Antibody substitutions against a bacterial acyl-CoA thioester hydrolase

An arginine stands out on a loop near the C-terminus of the target, a bacterial acyl-CoA thioester hydrolase. It belongs to a site where basic side chains lie among hydrophobic patches, and the binder facing it is an antibody Fv. Every structure and binding outcome here is a computer prediction, with nothing measured.

Target sequence: MKKHSTTLRVRYAETDQMGVVYHGNYAQYFEIGRTEWLRSMGVTYKYMEKTGIMLPVISLICNFKKSALYDDVLTVTTQLRKTPSVKIEFEYEITNQNQELICTGSTILAFINKEINKPTRCPKYILEKLEL

Starting heavy and light chains: VH: EVQLQQSGPELVQPGASVKISCKTSGYTFTTKYMHWVKQSHGKSLEWIGGIDPYDGRTSYKQSFKDKATLTVDKSSSTAYMELNSLTSEDSAVYYCATEDLDYWGQGTLVTVSA VL: DILLTQSPAILSVSPGERVSFSCRASQSVVSFLHWFQQRINGSPRLLIEYADTLASGIPSRFSGSGSGTDFTLTINSVESEDIADYYCQQNLIEPLTFGSGTKLEIK

This is the structural model for those sequences.
Amino acid sequence: MKKHSTTLRVRYAETDQMGVVYHGNYAQYFEIGRTEWLRSMGVTYKYMEKTGIMLPVISLICNFKKSALYDDVLTVTTQLRKTPSVKIEFEYEITNQNQELICTGSTILAFINKEINKPTRCPKYILEKLEL
Amino acid sequence: EVQLQQSGPELVQPGASVKISCKTSGYTFTTKYMHWVKQSHGKSLEWIGGIDPYDGRTSYKQSFKDKATLTVDKSSSTAYMELNSLTSEDSAVYYCATEDLDYWGQGTLVTVSA
Amino acid sequence: DILLTQSPAILSVSPGERVSFSCRASQSVVSFLHWFQQRINGSPRLLIEYADTLASGIPSRFSGSGSGTDFTLTINSVESEDIADYYCQQNLIEPLTFGSGTKLEIK
């Protein structure tokens, strides 16, 4: 399954007083990773929501390995765990500029039909863009 | 009409292996994850694992990782489950089922004789 | 693993009665809880998907409710053809798990 990598630089606002990234920010780094993964396949959250489909996170796992520091350059590598169904499942690996492992994790998101507020299958146009 | 047609019953000796087939029709085989489920006599259903026919990736319940091997043949739209090193505890009906568990095979009875 | 606990193990009712099946999950499955019917010598049959959505071809006397950890399957007016075992199943997180089942008997 296709991997996609994106980079970000840790900002001072993302760190605590000791210069270490606050653990809650890794969830946001995962969001950056999966958003860019989808965009690289021609899929955006904005268009999906415009057509009445929401994609909330229903499960999040973070495994912290090494602290990230202010001004580190982090690479978020995102991969699809399996072909999307009613759920889309992403795996993440975050490394620093020295290729040291910082964090791994996963998210499960569900396709929700906004009008009826119920789970629905991954839209056909998305499956086609993923060549599935 | 979606159909999942499983291979017939198997009577095997302890220590042997068996390979169960699940031939599909009525949908595009590579678009739906395939699950395998065990049901021992008079007992509940137990998920064994599943396979993504698009690229052959598998996931297994931990207790079945060394027992079951899932494969697919895209050209025949058929999924397979191989069970190895059979014991009497493996005697059961085995089902294949599509991703949403909305279509099931008829089941394959495996009997491991003492 | 998410444990699904079904109660009672056996329900015995007269035709036309309303019956409810209970399923409790060891942790929240949100609405990723489904109900199956299995008649003797038959394959499981999907009745209710996502807690409350009636599956295609299933009679309207079947309904589902609940979210999180507590779920109920209801048959509004039991018919003789409803004699079967009933299972709940979650597919939020692998491994997929099934409840132990409730047997429905008709007096």
């Amino acid at each position: 399954m296709k991997k996609h990598s994106t980079t970000l630089r840790v900002r001072y606002a993302e760190t605590d007083q000791m210069g270490v990234v606050y653990h809650g920010n890794y969830a946001q780094y995962f969001e950056i990773g999966r958003t860019e993964w989808l965009r690289s396949m021609g899929v955006t959250y904005k268009y999906m929501e415009k057509t009445g489909i929401m994609l909330p996170v229903i499960s999040l796992i973070c495994n912290f390995k090494k602290s990230a520091l202010y001004d580190d350059v982090l690479t978020v590598t995102t991969q699809l765990r399996k072909t999307p169904s009613v759920k889309i499942e992403f795996e993440y690996e975050i490394t620093n500029q020295n290729q040291e492992l910082i964090c791994t994790g996963s998210t499960i998101l569900a396709f929700i039909n906004k009008e009826i507020n119920k789970p629905t299958r991954c839209p056909k146009y998305i499956l086609e863009k993923l060549e599935l | 009409e979606v159909q999942l047609q499983q291979s017939g019953p198997e009577l095997v000796q302890p220590g042997a292996s068996v390979k169960i087939s699940c031939k599909t029709s009525g949908y595009t085989f590579t678009t739906k994850y395939m699950h395998w489920v065990k049901q021992s006599h008079g007992k509940s259903l137990e998920w064994i694992g599943g396979i993504d026919p698009y690229d052959g990736r598998t996931s297994y319940k931990q207790s079945f990782k060394d027992k079951a091997t899932l494969t697919v043949d895209k050209s025949s739209s058929t999924a397979y489950m191989e069970l190895n090193s059979l014991t009497s505890e493996d005697s059961a009906v085995y089902y294949c089922a599509t991703e949403d568990l909305d279509y099931w095979g008829q089941g394959t009875l495996v009997t491991v004789s003492a | 693993d998410i444990l699904l606990t079904q109660s009672p193990a056996i329900l015995s009712v007269s035709p036309g009665e309303r019956v409810s099946f209970s399923c409790r999950a060891s942790q929240s499955v949100v609405s990723f809880l489904h109900w199956f019917q299995q008649r003797i010598n038959g394959s499981p049959r999907l009745l209710i998907e996502y807690a409350d959505t009636l599956a295609s071809g299933i009679p309207s006397r079947f309904s589902g409710s609940g979210s999180g950890t507590d779920f109920t399957l209801t048959i509004n007016s039991v018919e003789s053809e409803d004699i079967a075992d009933y299972y709940c199943q979650q597919n939020l997180i692998e491994p997929l798990t099934f409840g132990s089942g409730t047997k429905l008997e008709i007096k």

Binder residues carry H: or L: for the heavy or light chain and are numbered sequentially along each. Target residues have no prefix, so that arginine is R121. Each variant is made from, and compared with, the current lead, which at first is the starting design.

1. What happens with H:Y33R in CDR-H1 and L:F32A in CDR-L1? Computed binding goes down sharply. In the current lead, H:Y33 rests against K82, while L:F32 covers V86, K87 and A110. The variant has no reliable pose, so explanations are inferences: arginine brings positive charge toward a lysine, and alanine is too small to replace a ring.

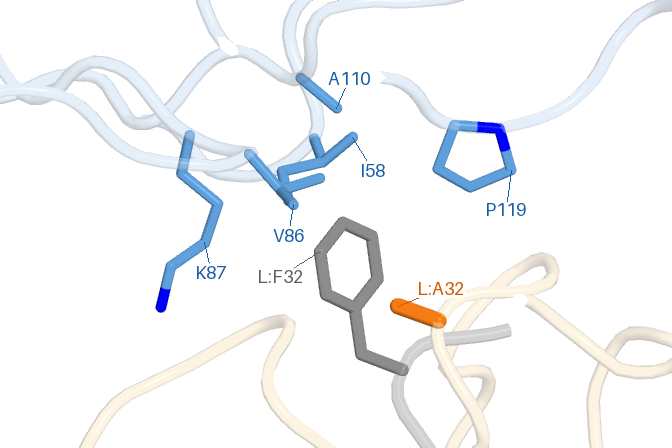
L:F32A is shown with target residues I58, V86, K87 and A110, with the old side chain gray, the new one orange and the target's residues blue. The close-ups each come from a single predicted structure, whose polar contacts are dashed; the text goes by what most predictions agree on, which may be fewer bonds.

2. How does H:D52S in CDR-H2 fare together with L:L92I in CDR-L3? The pair is disfavored by the calculation. H:D52 hydrogen-bonds to both the side chain and backbone of T83. L:L92 lies against I58, and its backbone bonds to K87. Serine may not reach both partners, and isoleucine branches differently from leucine, but the model cannot place the variant well enough to tell.

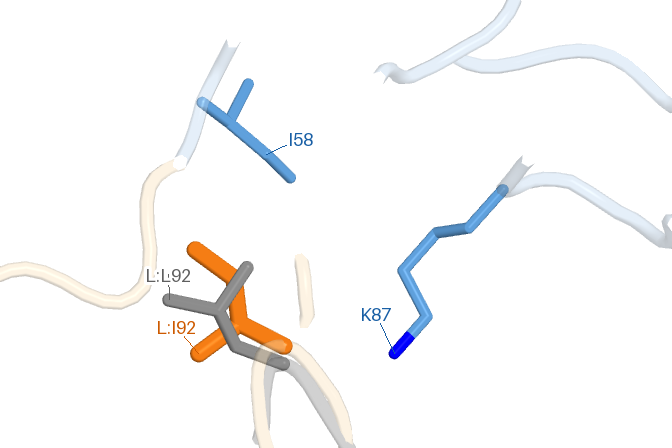
L:L92I is shown with target residues I58 and K87.

3. What of H:K32A, H:D100N in CDR-H3 and L:T53D in CDR-L2? This variant ranks worse. It removes a positive charge near R121, but also the charge with which H:D100 forms a salt bridge to that arginine. L:T53 only grazes K118, so aspartate might have offered a partner there. The new pose is uncertain, and the three effects cannot be separated.

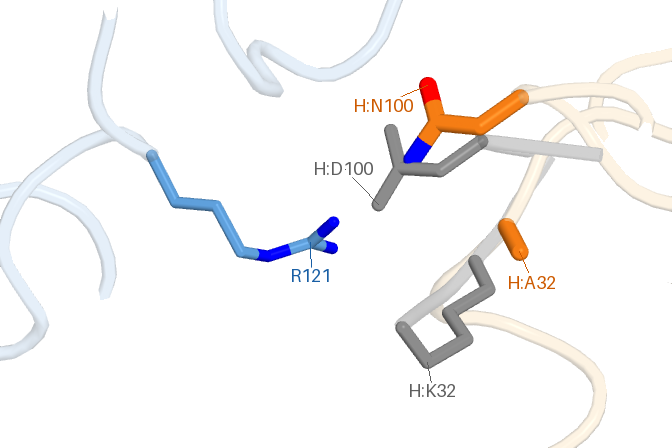
H:D100N and H:K32A are shown with target residue R121.

4. What follows from H:D52E, combined with L:D52P and L:T53Y in CDR-L2? They are predicted to weaken binding. Glutamate may be too long for the bonds H:D52 makes to T83, and proline cannot keep the salt bridge from L:D52 to K118. Tyrosine adds bulk beside that lysine. No dependable structure emerges to confirm these readings.

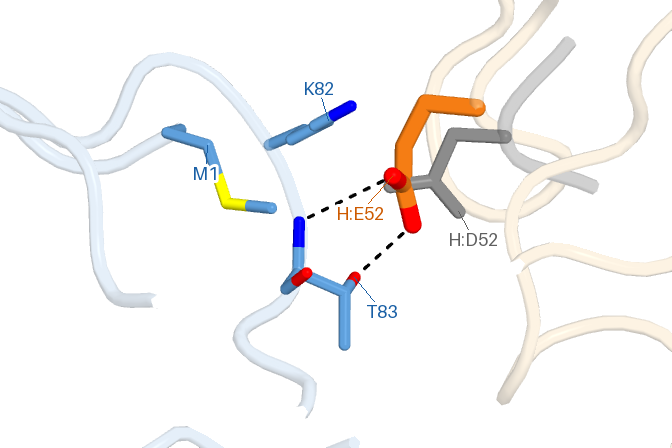
H:D52E is shown with target residues M1, K82 and T83.

5. Where do L:F32G, L:D52Y and L:L92V leave the design? It is expected to be a much weaker binder. Glycine removes the ring that covers V86, K87 and A110, tyrosine lacks the charge that pairs with K118, and valine has less reach toward I58. The pose is unresolved, but both variants that shrink L:F32 fare very poorly, suggesting a need for bulk there.

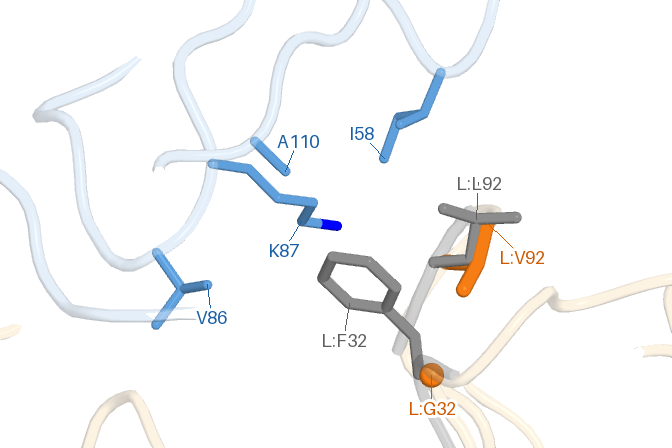
L:L92V and L:F32G, laid onto the earlier design's pose, are shown with target residues I58, V86, K87 and A110.

6. How do H:D100S, L:Y50V in CDR-L2 and L:T53S compare? The calculation strongly disfavors them. L:Y50 spans V86 and P119, a nonpolar surface that valine probably covers less well. H:D100S gives up the salt bridge to R121, while L:T53S trims a residue at the fringe of K118. With no trustworthy pose, the blame cannot be assigned.

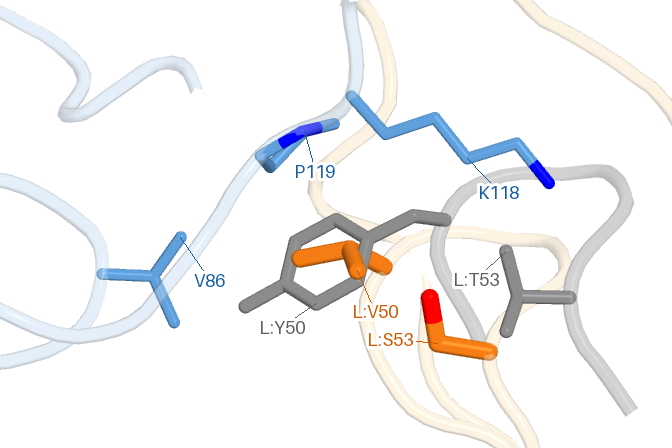
L:Y50V and L:T53S are shown with target residues V86, K118 and P119.

7. What is the effect of H:Y54H in CDR-H2, H:E99D in CDR-H3 and L:T53S? Computed binding goes up, and the variant becomes the current lead. Histidine keeps the tyrosine's contact with L132, and L:S53 still just brushes K118. The shorter H:D99 retains a hydrogen bond to S85 but, in this model, loses the packing there and the salt bridge to R121. These contacts do not explain the gain. L:T53S also appears in variant 6, so it is unlikely to account for that loss by itself.

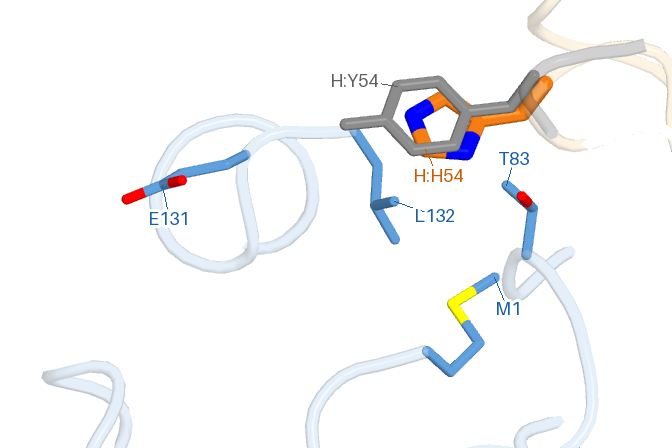
H:Y54H is shown with target residues M1, T83, E131 and L132.

8. What comes of H:T31G and H:K32R in CDR-H1, with H:R57K in CDR-H2? They are predicted to strengthen binding, and all three are carried forward. H:K57 trades the arginine's hydrogen bond to the L80 backbone for a salt bridge with E91, an acid on this largely basic surface. That is a plausible source of the gain, though it is not tested alone. H:G31 comes into faint contact with T83, which threonine did not steadily touch, and H:R32 keeps a like charge near R121.

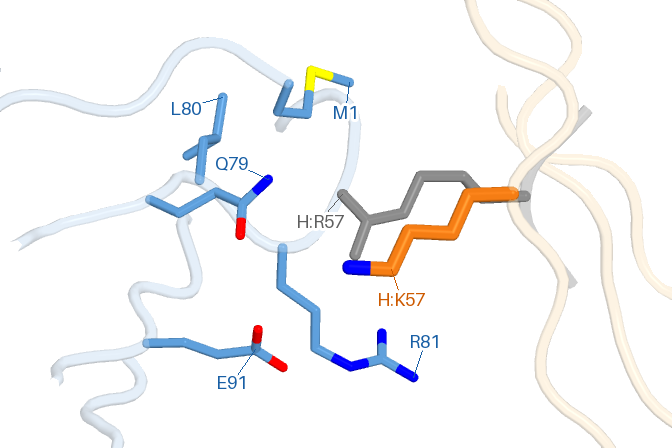
H:R57K is shown with target residues L80, R81 and E91.

9. How does the design respond to H:D52S, H:H54K and L:N91S in CDR-L3? It ranks far worse. H:S52 bonds to the T83 side chain but loses the backbone. H:H54, which in the current lead nestles against both M1 and L132, gives way to a lysine that bonds to the L130 backbone instead. L:S91 keeps its backbone bond to K87, so the heavy-chain losses are the likelier cause.

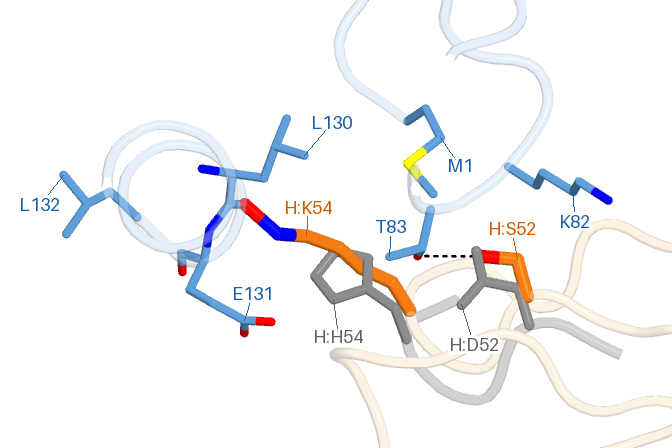
H:H54K and H:D52S are shown with target residues M1, T83, L130 and L132.

10. What if H:H54Y is paired with L:L92R? Predicted binding falls steeply, and the variant cannot be placed with confidence. Tyrosine restores the starting residue in place of the histidine against M1 and L132. Arginine puts a charge where leucine meets hydrophobic I58, close to positive K87. That mismatch seems the stronger suspect, although the reversion may also cost something.

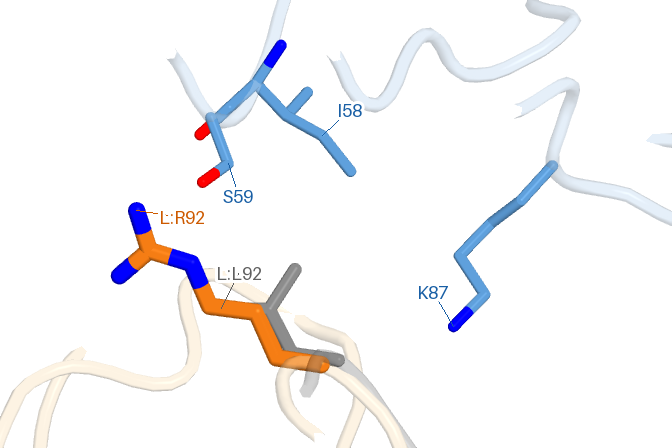
L:L92R, laid onto the earlier design's pose, is shown with target residues I58, S59 and K87.

11. What do H:R32W and H:D55F, the latter in CDR-H2, produce? The result is expected to be a far weaker binder. Tryptophan replaces a like charge with packing against R121. Phenylalanine touches M1, K82 and T83 but gives up the aspartate's hydrogen bond to the M1 backbone. Nearby, H:H54 loses M1, and H:D99 gains a bond to S85 while losing the R121 salt bridge it makes in the current lead. The large rings apparently disturb more than they add.

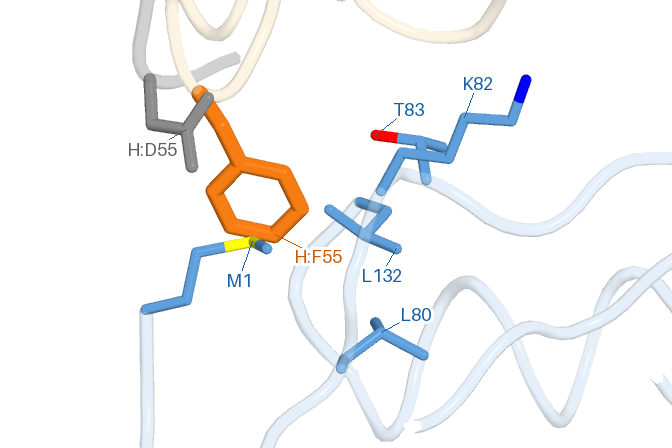
H:D55F is shown with target residues M1, K82, T83 and L132.

12. How do H:Y33S, H:D52S and H:K57Y rank? They come out far worse in the calculation. H:S33 loses the ring's contact with K82 and merely skims T83, and H:S52 again misses the T83 backbone. H:Y57 does lean on K82, but the salt bridge to E91 is gone, as is the one from L:E94 to R81. A ring supplied from another position does not appear to offset these losses.

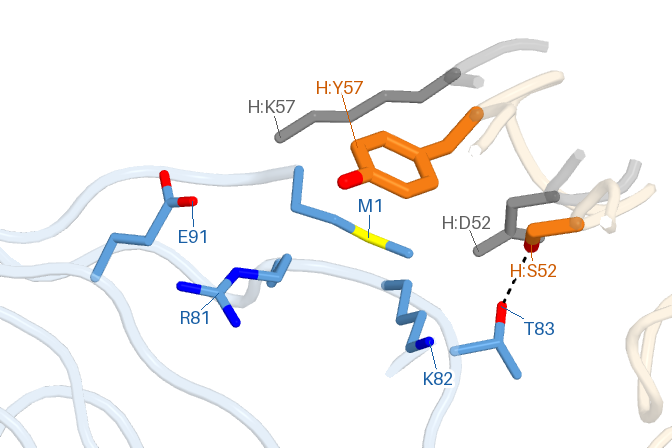
H:D52S and H:K57Y are shown with target residues K82, T83 and E91.

13. What happens with H:D100V and L:N91D? The calculation favors this pair, making it the current lead. Valine gives up the salt bridge to R121 and only lightly touches S85, V86 and R121, while L:D91 keeps the backbone bond to K87. The new acid may suit the basic surroundings, but the contacts offer no clear explanation. The H:D100 salt bridge is dispensable here, which cautions against blaming it for variants 3 and 6.

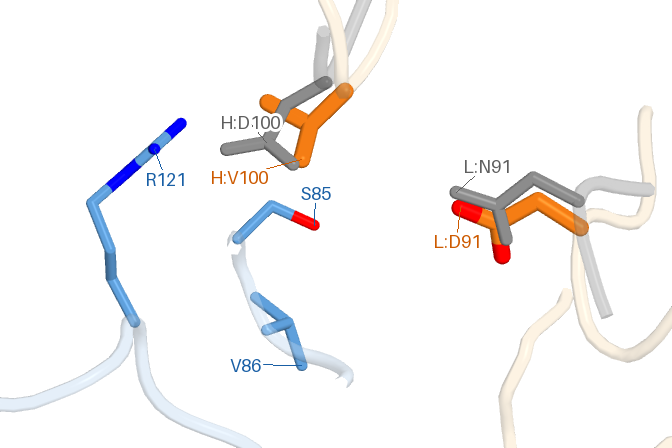
H:D100V and L:N91D are shown with target residues S85, V86 and R121.

14. What about L:S31I in CDR-L1 with L:E94D in CDR-L3? Computed binding rises, and both substitutions are kept. Serine had no steady contact, whereas isoleucine settles against the nonpolar ring of P119. The shorter L:D94 loses the salt bridges to R81 and K82, retaining only a glancing contact with K82. The added packing may outweigh those bridges, which can be worth little when exposed to water.

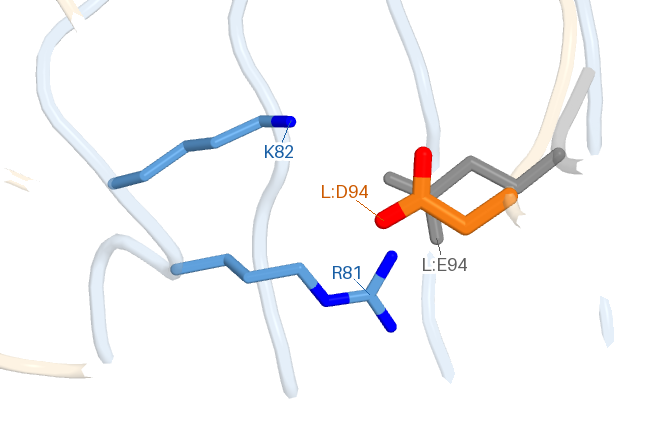
L:E94D is shown with target residues R81 and K82.

15. What results from H:R32K and H:D99E, both returns to starting residues? They are predicted to weaken binding greatly. H:K32 is still a like charge near R121. H:E99 keeps the salt bridge but now lies against R121 instead of S85. Elsewhere, H:H54 loses M1, and L:D94 gains a salt bridge to K82. Charges are unchanged, so side-chain fit probably matters, though either substitution could be responsible.

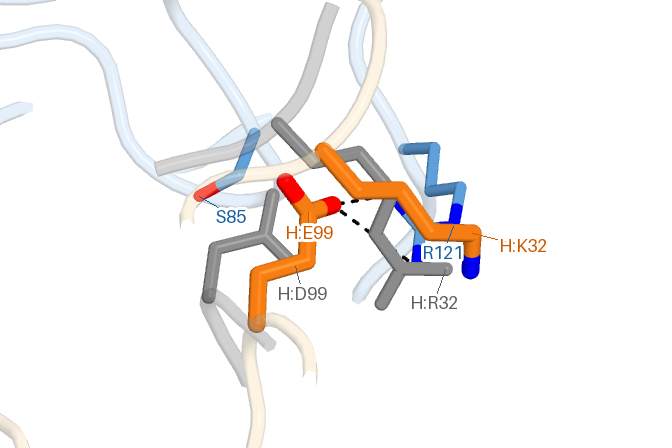
H:D99E and H:R32K are shown with target residues S85 and R121.

The best design overall is variant 14, which ranks far better than the start and has a confidently predicted interface. It carries H:T31G, H:K32R, H:Y54H, H:R57K, H:E99D, H:D100V, L:S31I, L:T53S, L:N91D and L:E94D.

Final sequences: VH: EVQLQQSGPELVQPGASVKISCKTSGYTFTGRYMHWVKQSHGKSLEWIGGIDPHDGKTSYKQSFKDKATLTVDKSSSTAYMELNSLTSEDSAVYYCATDVLDYWGQGTLVTVSA VL: DILLTQSPAILSVSPGERVSFSCRASQSVVIFLHWFQQRINGSPRLLIEYADSLASGIPSRFSGSGSGTDFTLTINSVESEDIADYYCQQDLIDPLTFGSGTKLEIK

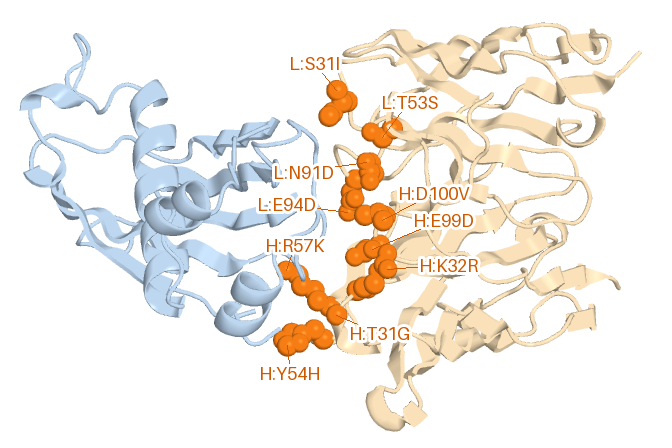
The final complex is shown with the target pale blue, the binder pale orange and side chains that differ from the start as orange spheres.

What does this target want? The predictions favor hydrophobic cover from the light chain: L:F32 and L:L92 against I58 and K87, L:Y50 over V86 and P119, and L:I31 on P119. From the heavy chain they favor rings, with H:Y33 on K82 and H:H54 on M1 and L132.

Around this packing, they favor short acids: H:D52 at T83, H:D55 at the M1 backbone, H:D99 at S85 and R121, and L:D52 at K118, joined there by a hydrogen bond from L:S53. H:K57 supplies a positive partner for E91, and the backbones of L:D91 and L:L92 bond to K87.

Since substitutions come in groups, single-position preferences remain inferences. The predictions argue against shrinking the contact rings, replacing H:D52 or L:L92, and adding bulky aromatics at H:32 and H:55 together. They also discourage judging a design by its salt bridges alone, since several favored variants give some up.